# Fitting a nanobody to an M67 family metallopeptidase

The starting design was a nanobody of 115 residues, and modelling found no settled way for it to sit on its target, an M67 family metallopeptidase from Actinomycetota. All structures and binding outcomes here were estimated by computation, and none has been measured.

Target sequence: MLEFRIPEPVARAMIEHAQAEYPKECCGFLVGPPGEVREQVKLTNVDPDPVMRYEADPKEMKRAYDDLFDRDWEVVAIYHSHTHTPAYPSPTDVKLARDPNAAYVLVSLQDRSLPDLRAFRILEGRIEELGVVSEEKAR

Starting nanobody: QVQLQESGGGLVQAGGSLRLSCAASGSISNINRMTWYRQAPGKQREWVATMLADGVTAYASSVEGRFTLSRDNAKNTVYLQMNSLKPEDTAVYYCNLEDDSGEYWGQGTQVTVSS

Predicted starting complex, target first:
Amino acid sequence: MLEFRIPEPVARAMIEHAQAEYPKECCGFLVGPPGEVREQVKLTNVDPDPVMRYEADPKEMKRAYDDLFDRDWEVVAIYHSHTHTPAYPSPTDVKLARDPNAAYVLVSLQDRSLPDLRAFRILEGRIEELGVVSEEKAR
Amino acid sequence: QVQLQESGGGLVQAGGSLRLSCAASGSISNINRMTWYRQAPGKQREWVATMLADGVTAYASSVEGRFTLSRDNAKNTVYLQMNSLKPEDTAVYYCNLEDDSGEYWGQGTQVTVSS
């Protein structure tokens, strides 16, 4: 199983974002130098049915891509939450996955006391799970 | 099988109030959520409000502060209290329930808000 490495503070911030938006789905980017997650970019869910779906604000996405280009950084992962279903890509998630080089990270709040975080590659409609490894940063 | 029955719709003047009810009956398993949607003629169905199993609620921005969900578990009924109604709230209101076996819809109840 290929690994997906994420700093523990970033994983915590992503889960906090999901909790704060609950029962609406949250979404965002995990960004950094190529292949390395360093920061979260929160995006606004502008979908008209936000408990069931997400759509990241296009203006916020463009701004994020422009900022990343200036920093020689990339979108390492695209994340969103599920509020009452498991942390697994839905058929819609698979259909809309357009970046084969990004990981897709899901946070499930199906059990709010025990959030579930899973990561995937989605390639030509096929789902490959990645082993999530949380890393503490040096103090 | 779950059956949903909406009631409480009608004609009201702007600024008025209505209380919609959605009563669930039949073989109900674990309810994950109950949601109100609405649809005006010629428009797409619009999310209004959701109550999850744990009682947490969320509202569309167009109705927040004016509409309130509540629940009577003894009657398996969810209520939508609609205050300060506006002509743009005119629509058929649909109740939706999701449990472990699937998603169920009511028949809809008409709300008409006159100016």

Residues are numbered sequentially along each chain, not by an antibody scheme. All mutations were in the nanobody, and each candidate was made from the best design so far and compared with it.

## The CDR loops

The first candidate, T50L/D54E/T57L, replaced two CDR2 threonines with leucines and lengthened an acidic side chain. Without a reliable pose, the old residues had no known partners. Predicted binding was weaker. The candidate also failed to settle on the target, so contacts offered no explanation.

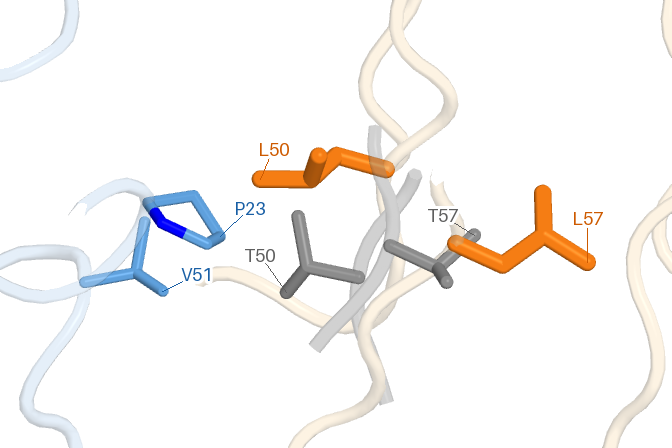
T50L and T57L are shown with target Pro23 and Val51, with old side chains in gray, new ones in orange and target residues in blue. Only one of the repeated predictions is pictured each time, with dashes for its possible hydrogen bonds; a bond that most other predictions lack is treated as absent in the text.

R33S/T57P/A58R removed an arginine from CDR1 and put proline and arginine into CDR2, again at positions with no established contacts. It scored below the starting design, and its placement remained uncertain.

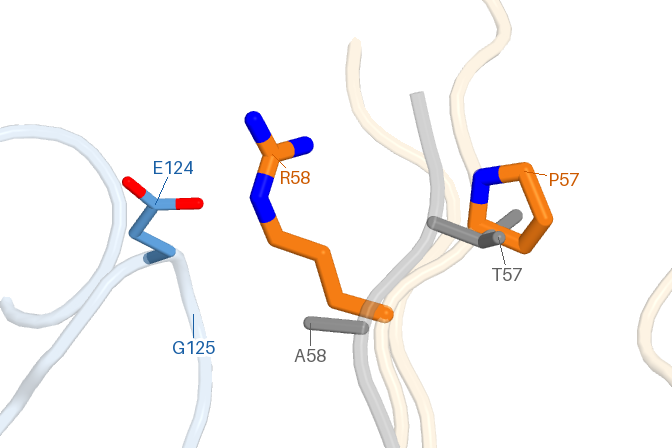
A58R and T57P appear with target Glu124 and Gly125, with the old binder laid onto the new pose.

At the same three positions, R33F/T57V/A58Y introduced two aromatic rings and a valine. Predicted binding was weaker than for the starting design. The added hydrophobic surface produced no dependable pose.

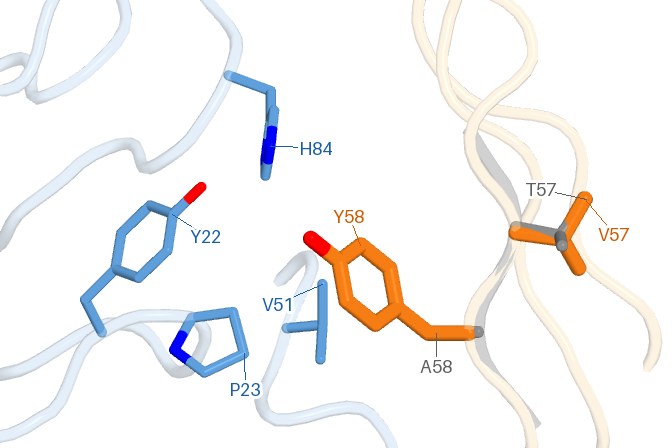
A58Y and T57V appear with target Tyr22, Pro23, Val51 and His84, with the old binder laid onto the new pose.

N32L/Y59F/S101R changed one residue in each CDR, none with a known partner. This candidate scored far above the starting design and became the best design so far. It had a defined pose, in which Leu32 lay against target His84, Phe59 grazed target Lys24, and Arg101 made no lasting contact. Leucine can cover a histidine ring with nonpolar surface, which may have helped, but the gain could not be assigned to any one mutation.

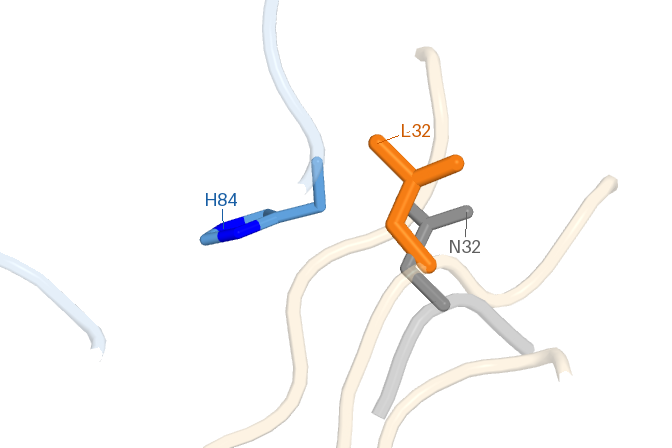
N32L is shown with target His84.

## Around target Tyr22, Pro23 and His84

T50A/L52P/T57S altered three CDR2 residues. Thr50 had rested on target Val51, Leu52 had contacted target Tyr22, Pro23 and His84, and Thr57 had brushed Pro23. Predicted binding was much weaker, and the pose became uncertain. Smaller side chains probably left gaps, and proline may also have distorted the loop.

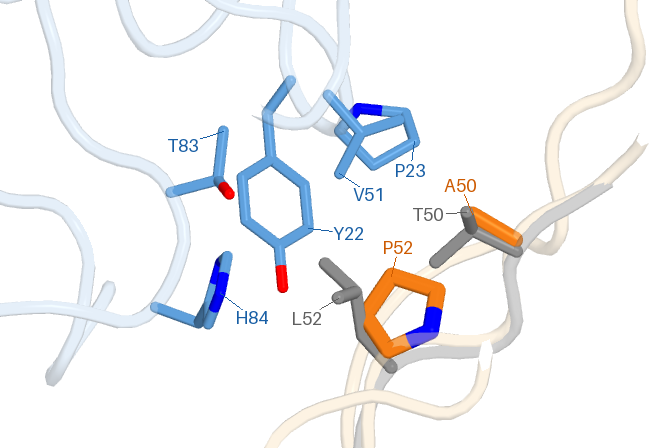
L52P and T50A are shown with target Tyr22, Pro23, Val51 and His84, with the variant laid onto the earlier design's pose.

L32A trimmed the leucine that lay against target His84 to a methyl group. The candidate scored far below the best design so far and had no reliable pose. This single mutation showed how much the modelled complex depended on Leu32, probably because alanine was too short to cover the histidine ring.

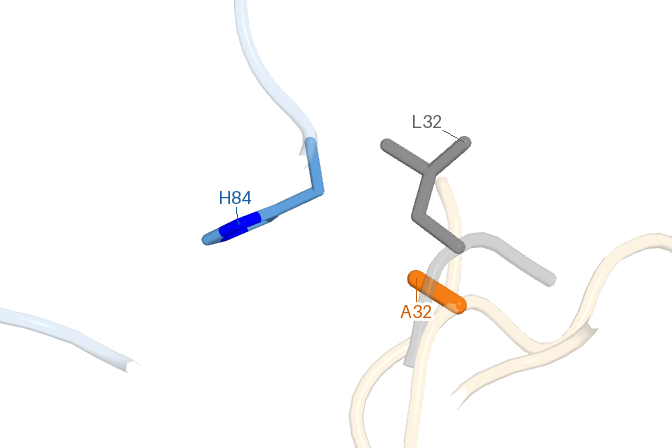
L32A is shown with target His84.

V56A made a similar cut in CDR2, where Val56 touched target Tyr22 and Pro23. Predicted binding was stronger, and this became the best design so far, from which the following candidates were made. Ala56 kept both contacts, and the nanobody's Ala58 now reached target Lys24. Removing the valine branch probably let the loop lie closer to the target.

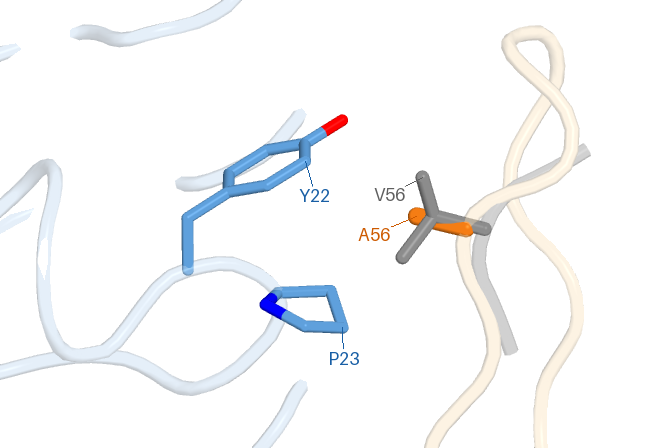
V56A is shown with target Tyr22 and Pro23.

R33L/D54S/A56V restored that valine in place of Ala56, beside target Tyr22 and Pro23. It also replaced Arg33, which lay against target Met52 and His84, and Asp54, which touched and hydrogen-bonded to Tyr22. The candidate scored far lower and lost its defined pose. Valine had been compatible with a pose earlier, so the loss of the arginine or aspartate probably contributed.

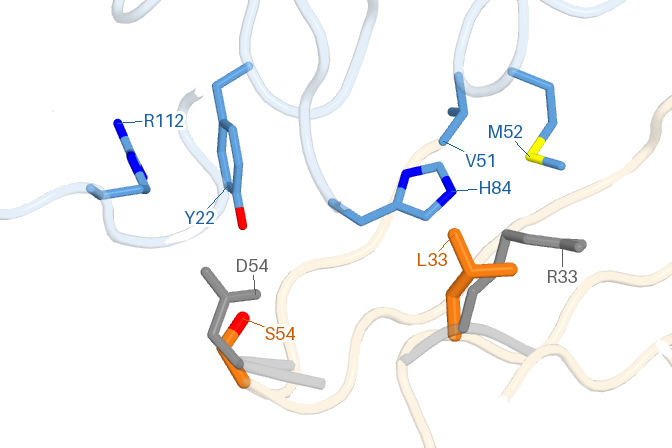
R33L and D54S are shown with target Tyr22, Met52 and His84.

In L52F/D54G/A56I, all three old residues touched target Tyr22. Leu52 and Ala56 also met Pro23, and Leu52 reached His84. Predicted binding was far weaker, with no settled placement. Glycine could not supply the side-chain hydrogen bond of Asp54, and the two larger residues may have crowded the target loop.

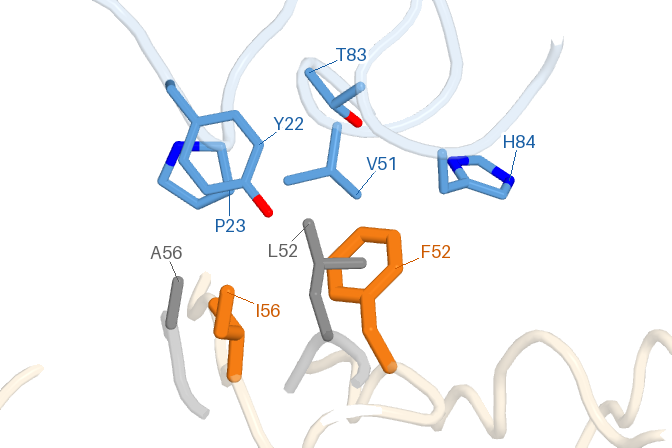
L52F and A56I are shown with target Tyr22, Pro23 and His84.

L52F/D54A/T57G again changed Leu52 and Asp54, both partners of target Tyr22, and removed the side chain of Thr57 from the edge of Pro23. It scored far below the best design so far and had no dependable pose. Ala56 was intact this time, which cast suspicion on the phenylalanine or the missing aspartate, although glycine might also have loosened the loop.

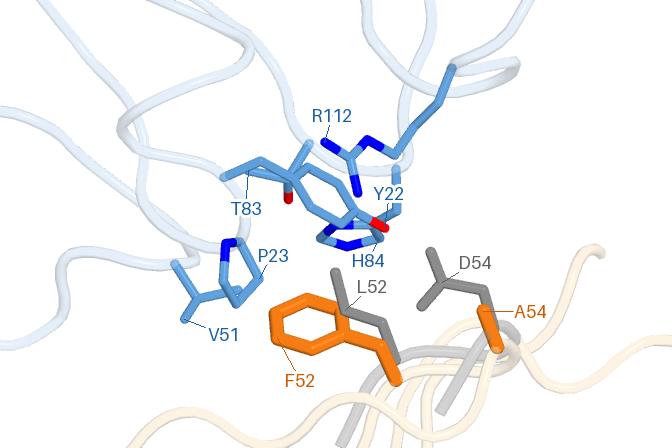
L52F and D54A are shown with target Tyr22, Pro23 and His84, with the variant laid onto the earlier design's pose.

L32I/R33H/A56V replaced both CDR1 residues that lay against target His84 and enlarged Ala56 beside Tyr22 and Pro23. Predicted binding was much weaker, and the nanobody no longer had a clear position. Isoleucine branches nearer the backbone than leucine, and histidine is shorter than arginine, so either could have spoiled the fit, on top of any cost from the valine.

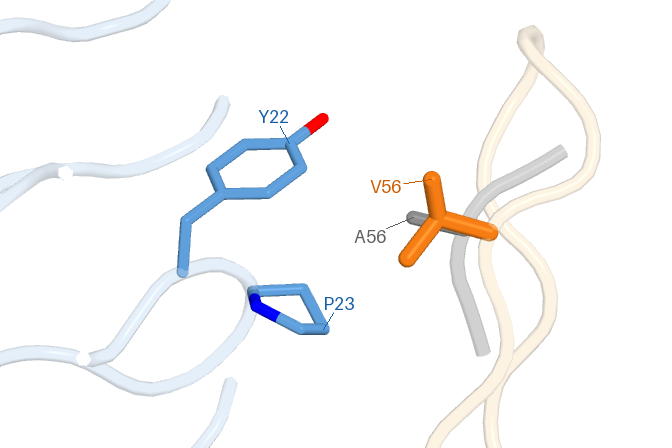
A56V is shown with target Tyr22 and Pro23.

## The margins of CDR1 and CDR2

N30G removed a CDR1 side chain that had no lasting contact with the target. Predicted binding was essentially unchanged, and Asn30 was retained. Gly30 made no steady contact either, suggesting that this side chain contributed little.

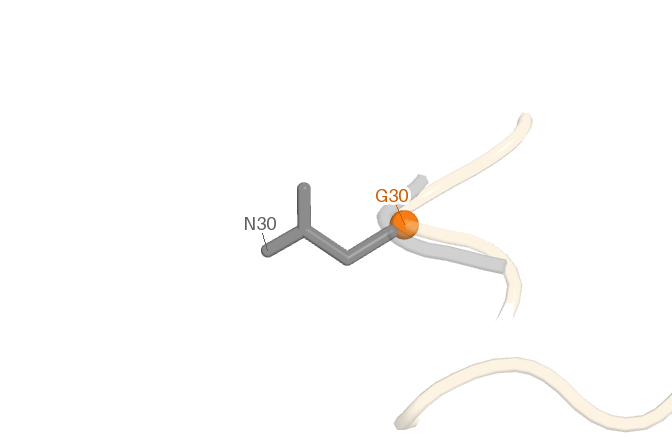
N30G is shown, with no target residue near enough to draw.

A53G took a methyl group from CDR2, where Ala53 had no steady partner on the target. The candidate scored about level with the best design so far and was not carried forward. Gly53 also stayed clear of the target, and the loop apparently tolerated the extra flexibility.

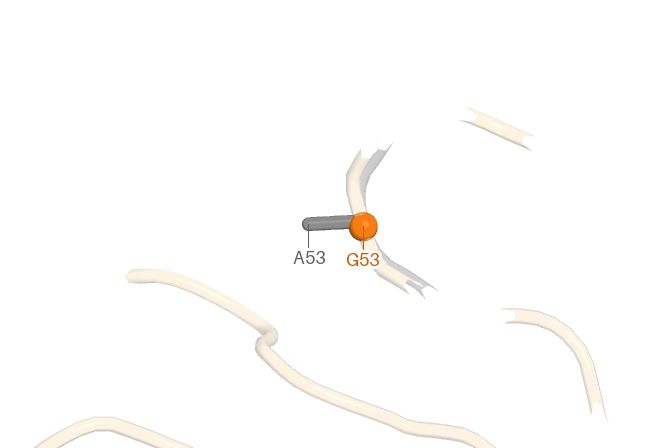
A53G is shown, with no target residue near enough to draw.

## The face over target His84 and Pro23

L52F/D54E/E98A changed Leu52, which spanned target Tyr22, Pro23 and His84, along with two acidic residues. Asp54 hydrogen-bonded to Tyr22, and Glu98 in CDR3 hydrogen-bonded to His84. Predicted binding was far weaker, although a pose persisted.

Phe52 kept Pro23 and His84 but exchanged Tyr22 for target Val51. Glu54 hydrogen-bonded to both Tyr22 and His84 and lay against the latter, while Ala98 made no steady contact. Elsewhere, the nanobody's Tyr37 lost its packing against target Asp49, and its Thr50 lost Val51. The new contacts may therefore have come at the price of shifting the whole interface.

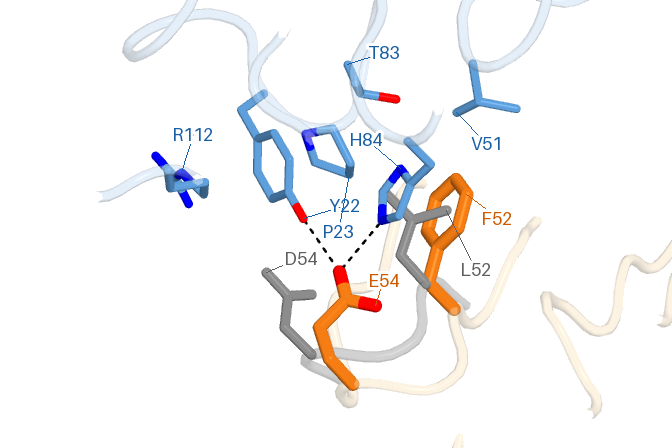
L52F and D54E are shown with target Tyr22, Pro23, Val51 and His84.

T50I/L52V/D54Y enlarged Thr50 against target Val51, shortened Leu52 beside Tyr22, Pro23 and His84, and put a ring in place of the Asp54 bonded to Tyr22. The candidate scored far lower and had no reliable pose. Valine may have reached too little of the surface, or the larger residues may have obstructed it.

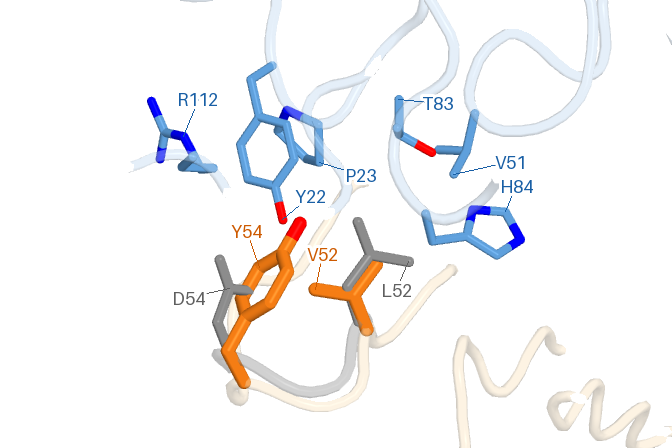
L52V and D54Y are shown with target Tyr22, Pro23, Val51 and His84, with the variant laid onto the earlier design's pose.

R33K kept the positive charge of Arg33, which lay against target Met52 and His84. Predicted binding was much weaker. Lys33 touched the same two residues, so the contacts did not explain the loss. Charge alone was evidently insufficient, and the broad, flat guanidinium group of arginine may have fitted better than the small amino tip of lysine.

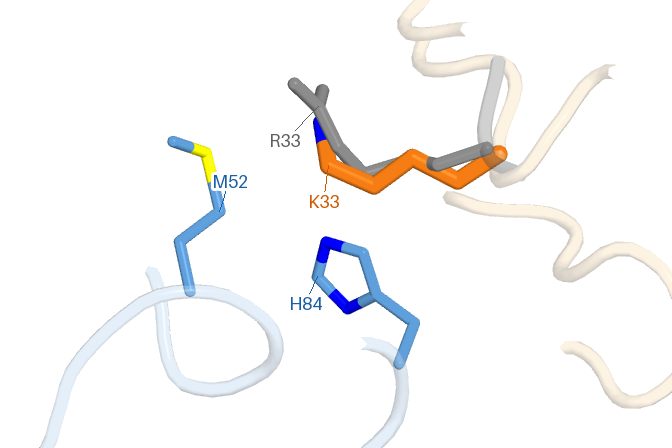
R33K is shown with target Met52 and His84.

L52I exchanged the leucine spanning target Tyr22, Pro23 and His84 for its isomer. It scored below the best design so far. Ile52 retained only His84. With size and hydrophobicity nearly unchanged, the likely cause was shape: moving the branch toward the backbone withdrew the side chain from Tyr22 and Pro23.

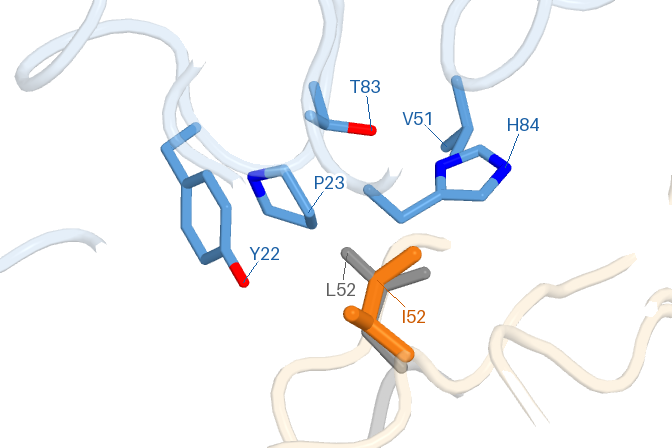
L52I is shown with target Tyr22, Pro23 and His84.

T57D placed a negative charge where Thr57 brushed target Pro23. Predicted binding hardly changed, and Thr57 was kept. Asp57 made the same slight contact, as might be expected for a position at the rim.

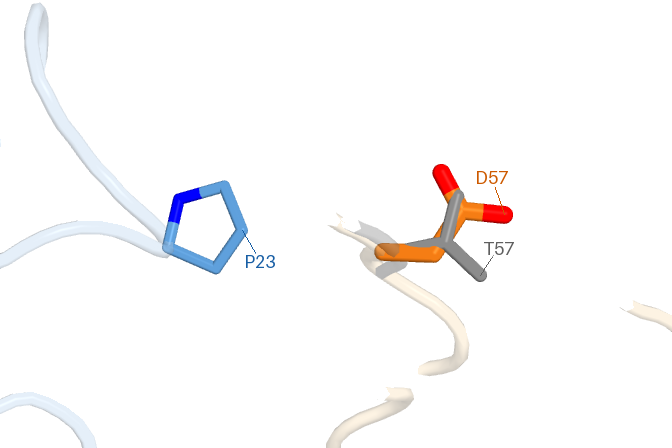
T57D is shown with target Pro23.

## What the target wants from a binder

The best design overall was N32L/V56A/Y59F/S101R. It scored far above the starting design and had a confidently predicted interface on the target's loops.

Final nanobody: QVQLQESGGGLVQAGGSLRLSCAASGSISNILRMTWYRQAPGKQREWVATMLADGATAFASSVEGRFTLSRDNAKNTVYLQMNSLKPEDTAVYYCNLEDDRGEYWGQGTQVTVSS

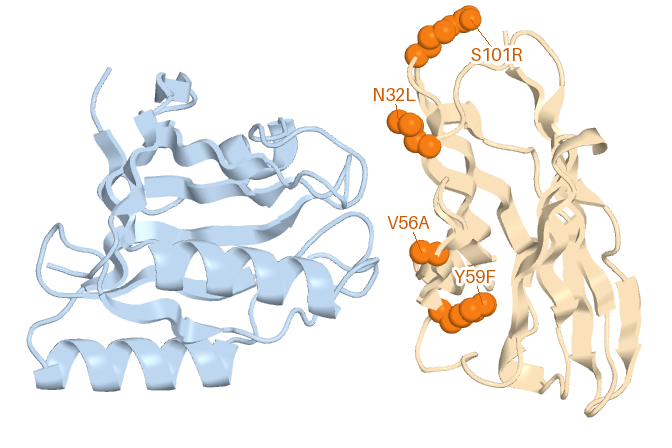
The whole final complex is shown with the target in pale blue, the nanobody in pale orange and the side chains that differ from the start as orange spheres.

The predictions favored surrounding target His84 with the nanobody's Leu32, Arg33 and Leu52, together with a hydrogen bond from Glu98. Single mutations supported a substantial nonpolar side chain at position 32, arginine over lysine at 33, and leucine over isoleucine at 52, where leucine also reached target Tyr22 and Pro23. Against those two target residues, position 56 did better with a small alanine than with valine.

Asp54 supplied a hydrogen bond to target Tyr22. Keeping it and Glu98 appeared prudent, although neither was mutated alone. The modelled interface was completed by Thr50 on target Val51, Ala58 on target Lys24, and two framework aromatics: Tyr37 hydrogen-bonded to target Asp49, and Trp47 lay against target Asp49 and Pro50.

Positions 30, 53 and 57 each tolerated a substitution without predicted gain. The predictions argued against trimming Leu32, adding bulk at position 56, or treating similar side chains as interchangeable at positions 33 and 52.